# A nanobody interface with ribosomal protein S18-alanine N-acetyltransferase

The starting design was a 122-residue nanobody modelled against the strands and neighbouring loops of a bacterial ribosomal protein S18-alanine N-acetyltransferase. All structures, and all judgements of whether binding rose or fell, were computed rather than measured.

Target sequence: MTSIINVTPQNQDVHLDRILTIETLSFTSPWSPNAFAEEVRNPISRLWVLVVNKALMGYICFWMFDTEIQVLNIAVHPKARGRGFAEHLLAKMIESGMSKGIHQVWLEVRLSNLAAQGLYRKLGFEEVGRRPRYYKDTNEDAIVMSLTLSEGIIQRRVAN

Starting nanobody: QVQLQESGGGLVQAGGSLRLSCAKSGRNFKLFIVGWFRQAPGKEREFVAAIGGLGGTTNYADSVKGRFTILRDKGMNTAYLQMNSLEPEDTAVYYCAADPMDRTDPDNLIFWGQGTQVTVSS

A model of the two together, with the target as the first chain:
């Protein structure tokens, strides 16, 4: 059974420890527990978890404001990678954005993270800029990528 | 793609005023940090002013505080630099820059306009 669950102030205690486990396994500079809690309370922010057979496999955190999405964080448990879970999270975020009139999605990715870059290009993201020496742990560039979505108002009316 | 277009530059006498505009293609600036920079002949490009996307926090270079005001129209994809009490030392090419992801650091802006000339004569 595969489900995506929105993390709220009311259910965050169920999910947070598992999120933090994946976070510390995935990043050299992981978000703190308080950083996740702040996003759960932030009205423009969404924190989604992907659960497969009661196991939390990954999560995505993004802002949705006006007509744009900014992806802040995405990770899949290292032992669950290569099974399409990151793609599934991104696809569901994109579907949700389109239904709400989102026109543009933004993200940053390490220059060295070729797997993530490949996934983002598969989904239609394109490189639009670079931030030199952005990631201080490795002194590595960030690539800024963007996905343009179609006009959501027209698509929503047609889909009815 | 995001494209920025400056306008409003020109020739003005010392003590005068100009308002520069920066228009972003497509959607509005609500989430973008927007900054103004300038480059005088023979000098490096320098920061002038910035306005953050969330909360609208403004920052100014010391040389322009009290004389320049950065503003944005959240409904119309436009940011402005109101420049008052202009002096010949303000003569420069003025550039608009913006970034959707970096809300607070104008040094890392990835989108840049072509620039507009401001000339202040004595």
């Amino acid at each position: 059974m595969t489900s995506i669950i929105n993390v709220t102030p009311q259910n965050q205690d169920v999910h947070l420890d598992r999120i933090l486990t994946i976070e510390t396994l995935s990043f050299t500079s992981p978000w703190s527990p308080n950083a996740f809690a702040e996003e759960v309370r932030n009205p423009i922010s969404r924190l989604w978890v992907l659960v497969v057979n009661k196991a939390l496999m990954g999560y995505i955190c993004f802002w949705m404001f006006d007509t744009e999405i900014q992806v802040l964080n995405i990770a899949v448990h290292p032992k669950a990678r290569g099974r399409g879970f990151a793609e599934h999270l991104l696809a569901k975020m994109i579907e949700s954005g389109m239904s709400k009139g989102i026109h543009q999605v933004w993200l940053e990715v390490r220059l060295s993270n070729l797997a993530a870059q490949g996934l983002y290009r598969k989904l239609g993201f394109e490189e639009v800029g670079r931030r030199p020496r952005y990631y201080k742990d490795t002194n590595e560039d960030a690539i800024v990528m963007s996905l343009t979505l179609s006009e959501g108002i027209i698509q929503r009316r047609v889909a009815n | 793609q995001v494209q920025l277009q400056e306008s409003g530059g020109g020739l003005v006498q010392a003590g005068g005023s100009l308002r520069l505009s920066c228009a972003k293609s497509g959607r509005n600036f609500k989430l973008f940090i927007v900054g103004w920079f300038r480059q005088a002949p023979g000098k490096e490009r320098e920061f002038v002013a910035a306005i953050g996307g969330l909360g609208g926090t403004t920052n100014y270079a010391d040389s322009v505080k009290g004389r320049f005001t950065i503003l944005r129209d959240k409904g119309m994809n436009t940011a402005y630099l109101q420049m008052n009490s202009l002096e010949p030392e303000d003569t420069a090419v003025y550039y608009c820059a913006a970034d959707p992801m970096d809300r607070t650091d104008p040094d890392n802006l990835i989108f840049w306009g072509q620039g507009t000339q401001v000339t202040v004569s004595s």

Numbering was sequential along each chain. Of the nanobody's complementarity-determining regions (CDRs), CDR1 lay against target Phe65, Asp66, Thr67 and His103, while CDR2 met target Ile44 and Trp63. CDR3 covered target Trp106 and nearby strand residues and formed a salt bridge with target Arg131. Each step mutated the baseline, meaning the best design up to that point.

## CDR2 and the CDR3 contacts around target Trp106 and Arg131

Step 1, p.Leu54Phe/p.Phe111Trp, enlarged nanobody Leu54, which rested on target Ile44 and Trp63, and nanobody Phe111, which touched target Trp106 and Val128. The predicted result was that binding deteriorated. The variant could not be placed confidently, perhaps because one of the larger rings did not fit.

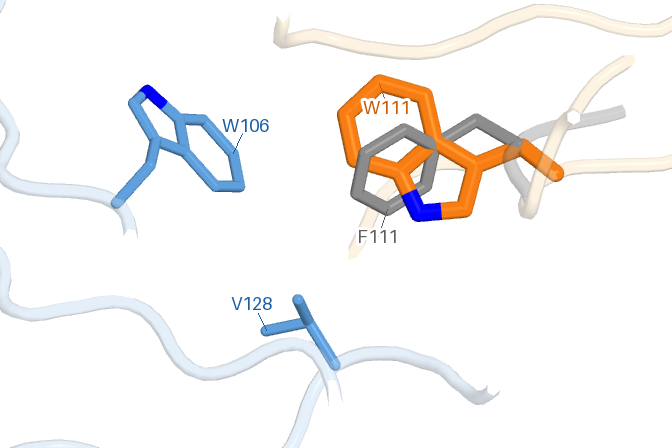
The p.Phe111Trp site beside target Trp106 and Val128, with the old side chain gray, the new one orange and target residues blue. These views use one predicted model apiece and draw its polar contacts as dashes; the text goes by what most predictions agree on, which may be fewer bonds.

Step 2 introduced p.Asn108Tyr/p.Ile110Ala. Nanobody Asn108 had made a backbone hydrogen bond to target Arg131, and nanobody Ile110 had covered target Val128, Gly129 and Val144. For this variant, predicted binding strength shrank sharply, and no reliable pose emerged. Alanine may have left the hydrophobic patch uncovered, although the tyrosine could also have contributed.

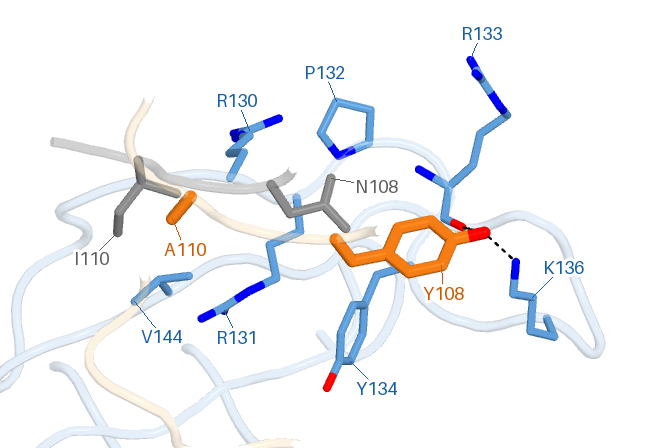
The p.Asn108Tyr/p.Ile110Ala sites with target Arg131, Tyr134 and Val144.

In step 3, p.Asp99Asn/p.Pro100Arg replaced the aspartate paired with target Arg131 and the proline lying against target Trp106. This form was predicted to perform far worse than the baseline. Its placement was uncertain, but removing a negative charge and adding a positive one near an arginine was plausibly unfavourable.

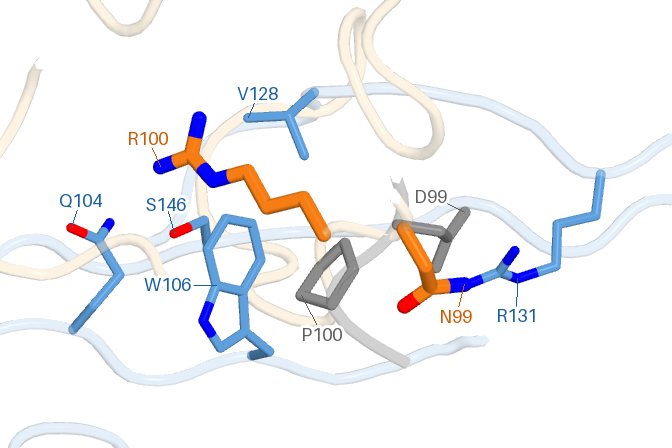
The p.Asp99Asn/p.Pro100Arg variant laid onto the earlier pose, near target Trp106 and Arg131.

Step 4, p.Leu54Val/p.Ile110Met, altered the leucine on target Ile44 and Trp63 and the isoleucine on target Val128, Gly129 and Val144. The computed verdict was that binding deteriorated greatly, leaving no dependable pose. Both replacements were hydrophobic, suggesting that shape mattered at one site or both.

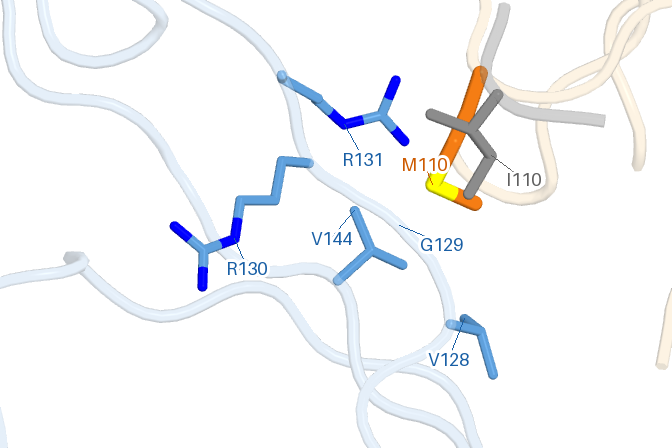
The p.Ile110Met site with target Val128, Gly129 and Val144.

Step 5, p.Asp99Glu/p.Asp102Ala, lengthened the acidic partner of target Arg131 and removed an aspartate that had no stable target contact. Modelled binding strength fell steeply. With no trustworthy pose, a disturbed salt bridge could not be distinguished from an indirect effect on the loop.

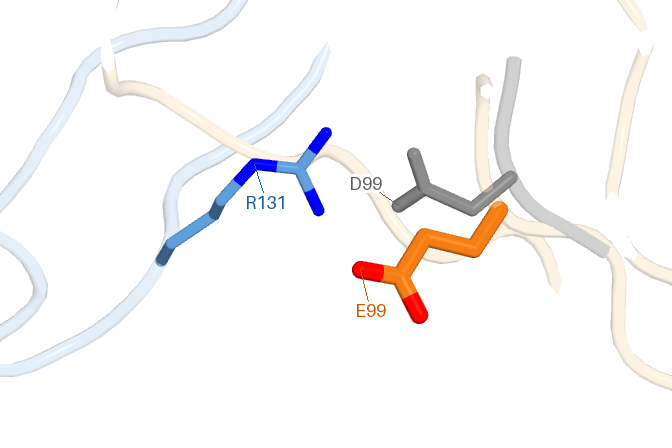
The p.Asp99Glu site near target Arg131, with the variant superimposed on the earlier pose.

## Contacts around target Ile44, Gln70 and Glu108

Step 6, p.Asn28Thr/p.Leu54Tyr, replaced an asparagine hydrogen-bonded to target Asp66 and the leucine on target Ile44 and Trp63. This form was predicted to outperform the baseline, and both mutations were carried forward. Nanobody Thr28 only grazed target Asp66 and Thr67, the tyrosine rested on target Ile44, and nanobody Leu31 gained contact with target Gln70. A ring with a polar tip may have suited the loop around target Ile44, but neither mutation was tested alone.

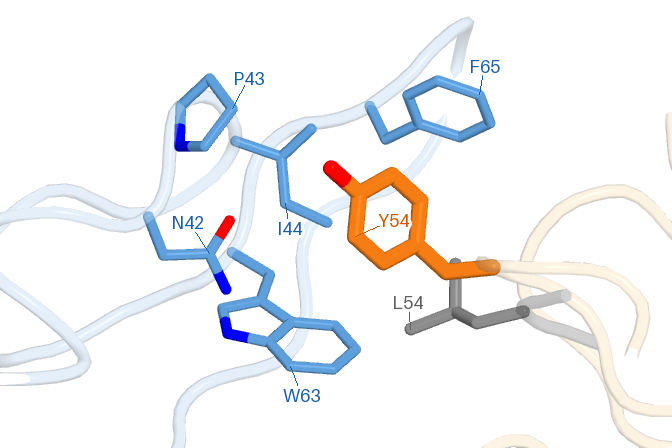
The p.Leu54Tyr site with target Ile44, Trp63 and Phe65.

Step 7 tested p.Leu31Gln/p.Arg103Gln. The leucine had touched target Phe65, Glu68 and Gln70. The arginine, though near the like-charged target Arg131, had formed a salt bridge with target Glu108 and both packed against and hydrogen-bonded to target Tyr134. The prediction was that binding deteriorated severely, with no convincing pose. Loss of hydrophobic packing, the charge pair or both could have been responsible.

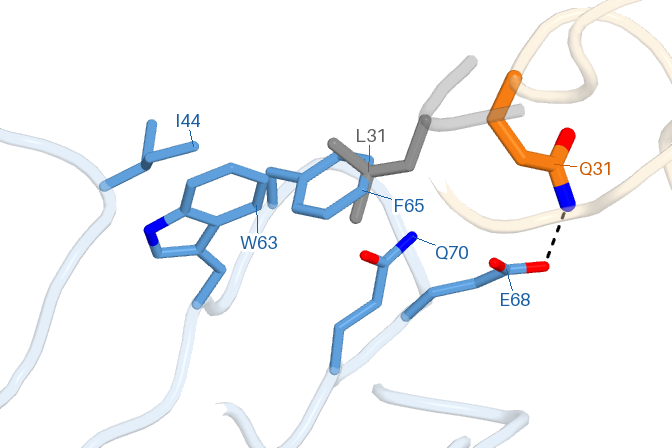
The p.Leu31Gln site with target Phe65, Glu68 and Gln70.

In step 8, p.Met101Phe replaced a methionine that by then touched target Glu108 and Arg131. Predicted binding strength grew, and the variant became the baseline. The ring lay against target Gln70, Trp106, Leu107 and Glu108, while nanobody Arg103 gained packing against target Arg131. A broad, rigid side chain probably filled this strand surface better than a flexible one.

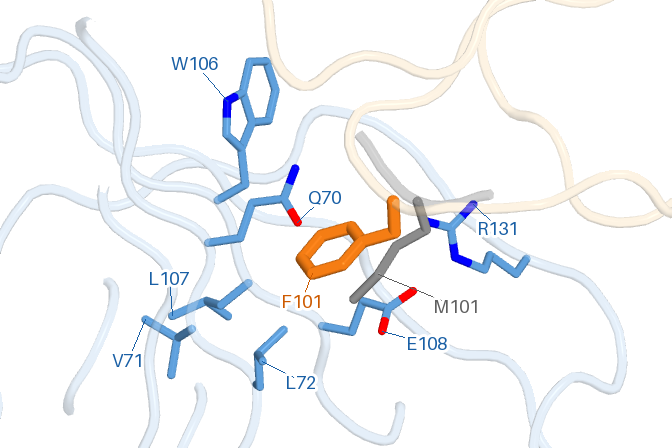
The p.Met101Phe site among target Gln70, Trp106, Leu107 and Glu108.

Step 9, p.Leu31Tyr/p.Phe101Leu, exchanged that ring along with the leucine that touched target Phe65, Glu68 and Gln70 and made a backbone hydrogen bond to Glu68. This form was expected to perform far worse than the baseline. The tyrosine met only target Phe65 and Asp66, and the new leucine missed target Leu107. Nanobody Phe29 also lost its contacts, suggesting a displaced CDR1 as well as a less completely filled strand surface.

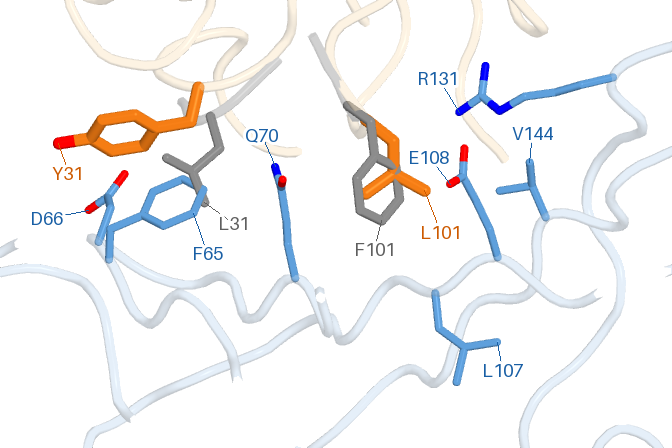
The p.Leu31Tyr/p.Phe101Leu sites with target Phe65, Asp66, Gln70 and Leu107.

## The CDR1 and CDR2 side of the interface

Step 10, p.Phe29Ile, removed a ring lying across target Glu68, Gln104 and Trp106. The computed outcome was that binding deteriorated greatly. Isoleucine retained target Glu68 and Trp106 but lost Gln104, probably because its shorter, branched side chain could not span the same surface.

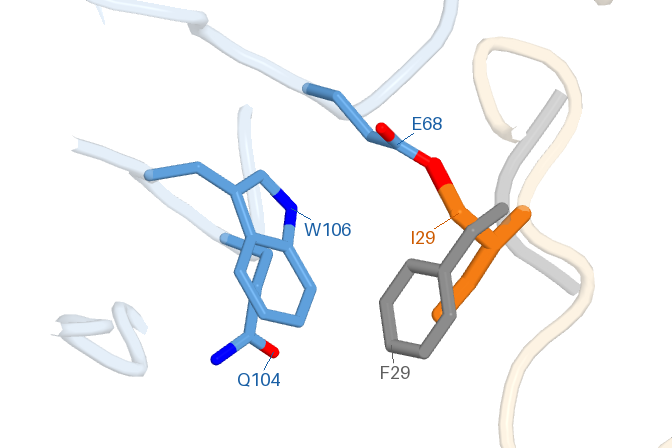
The p.Phe29Ile site with target Glu68, Gln104 and Trp106.

Step 11, p.Tyr54Asn, replaced the tyrosine then contacting target Ile44, Trp63 and Phe65. For this variant, predicted binding strength shrank. Asparagine merely brushed target Phe65, and nanobody Phe29 lost its contacts, although nanobody Phe111 picked up target Val128. The small amide apparently covered too little of this hydrophobic patch.

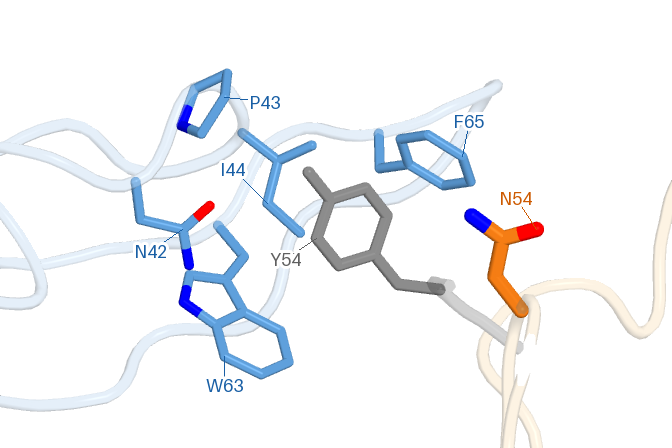
The p.Tyr54Asn site with target Ile44, Trp63 and Phe65.

## The target's Arg131–Tyr134 segment and the aromatic contacts

Step 12 introduced p.Arg103Lys/p.Asn108Trp. The arginine had engaged target Glu108, Arg131 and Tyr134, while the asparagine had touched target Tyr134 and made a backbone hydrogen bond to target Arg131. This form was predicted to perform better than the baseline and replaced it. Lysine preserved the arginine's interactions, including the salt bridge. Tryptophan kept the asparagine's contacts and added packing against target Arg131 and a hydrogen bond to the backbone of target Pro132. The indole's broad face and hydrogen-bond donor offered a plausible explanation, though the mutations' effects were not separated.

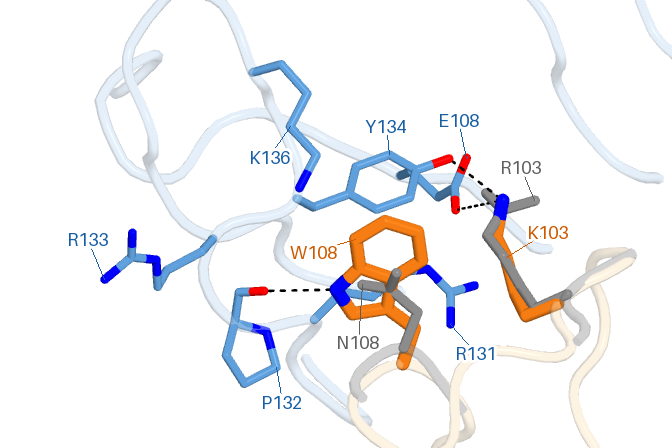
The p.Arg103Lys/p.Asn108Trp sites with target Glu108, Arg131, Pro132 and Tyr134.

Step 13, p.Tyr54Phe, removed only the hydroxyl from the ring resting on target Ile44 and Trp63. The predicted consequence was that binding deteriorated sharply. Phenylalanine touched target Ile44 and Phe65, and nanobody Phe29 again lost its contacts. The hydroxyl may have helped orient the ring, but it had no identified hydrogen bond to the target, and the contacts did not fully explain so large a loss.

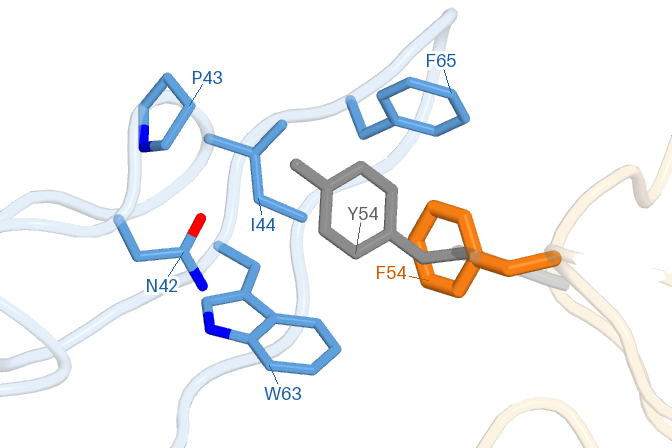
The p.Tyr54Phe site with target Ile44, Trp63 and Phe65.

Step 14, p.Phe29Tyr/p.Phe101Met, altered the CDR1 ring on target Glu68, Gln104 and Trp106 and the CDR3 ring on target Gln70, Trp106, Leu107 and Glu108. Computed binding strength shrank greatly. Methionine kept the same partners, whereas tyrosine traded target Glu68 for Val128. Nanobody Arg27 and Leu31 lost contacts as nanobody Lys30 and Phe32 gained others. A rearranged CDR1 may therefore have compounded the reversal of step 8.

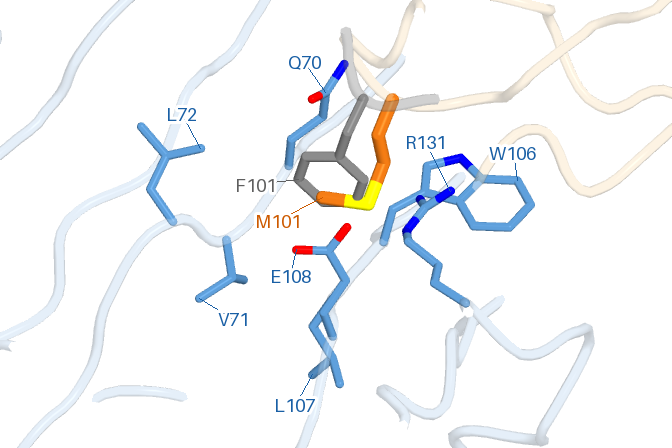
The p.Phe101Met site among target Gln70, Trp106, Leu107 and Glu108.

In step 15, p.Asp99Glu alone lengthened the side chain that formed a salt bridge with target Arg131. This form was predicted to perform far worse than the baseline and could not be positioned reliably. Because charge was conserved, the site probably depended on aspartate's shorter reach.

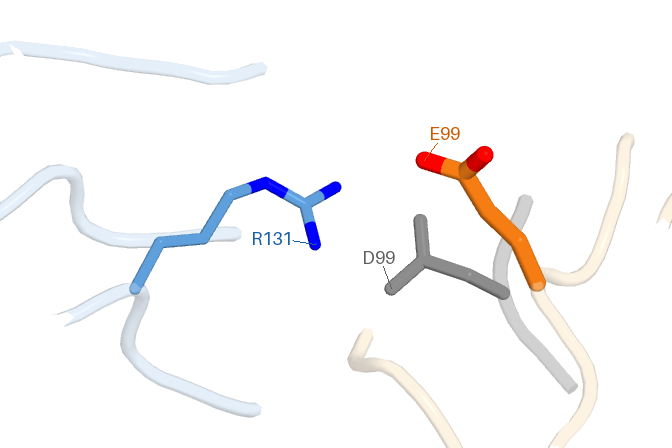
The p.Asp99Glu variant overlaid on the earlier pose, beside target Arg131.

## The interface as a whole

The best design, from step 12, carried p.Asn28Thr/p.Leu54Tyr/p.Met101Phe/p.Arg103Lys/p.Asn108Trp. Its interface was modelled confidently, and it was predicted to bind far better than the starting nanobody.

Final nanobody: QVQLQESGGGLVQAGGSLRLSCAKSGRTFKLFIVGWFRQAPGKEREFVAAIGGYGGTTNYADSVKGRFTILRDKGMNTAYLQMNSLEPEDTAVYYCAADPFDKTDPDWLIFWGQGTQVTVSS

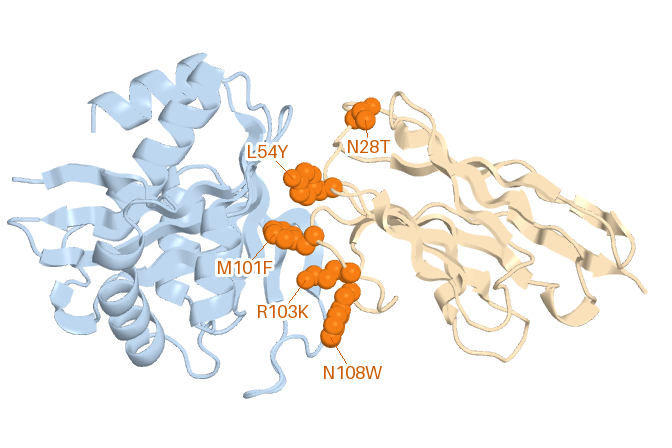
The final complex, with the target pale blue, the nanobody pale orange and side chains differing from the start as orange spheres.

On the evidence of single mutations, the predictions favoured a nanobody with phenylalanines at 29 and 101 against the strands around target Trp106, tyrosine at 54 beside target Ile44, and aspartate at 99 opposite target Arg131. Paired mutations gave less direct support for leucine at 31, proline at 100, a positive side chain at 103 facing target Glu108, tryptophan at 108 against target Arg131 and Tyr134, and isoleucine at 110 over target Val128 and Val144.

The predictions argued against non-aromatic replacements for the rings at nanobody positions 29, 54 and 101, and against changes that dislodged nanobody Phe29. They also discouraged treating similar residues as interchangeable, since removing the hydroxyl at 54 or adding a methylene at 99 each carried a large predicted cost.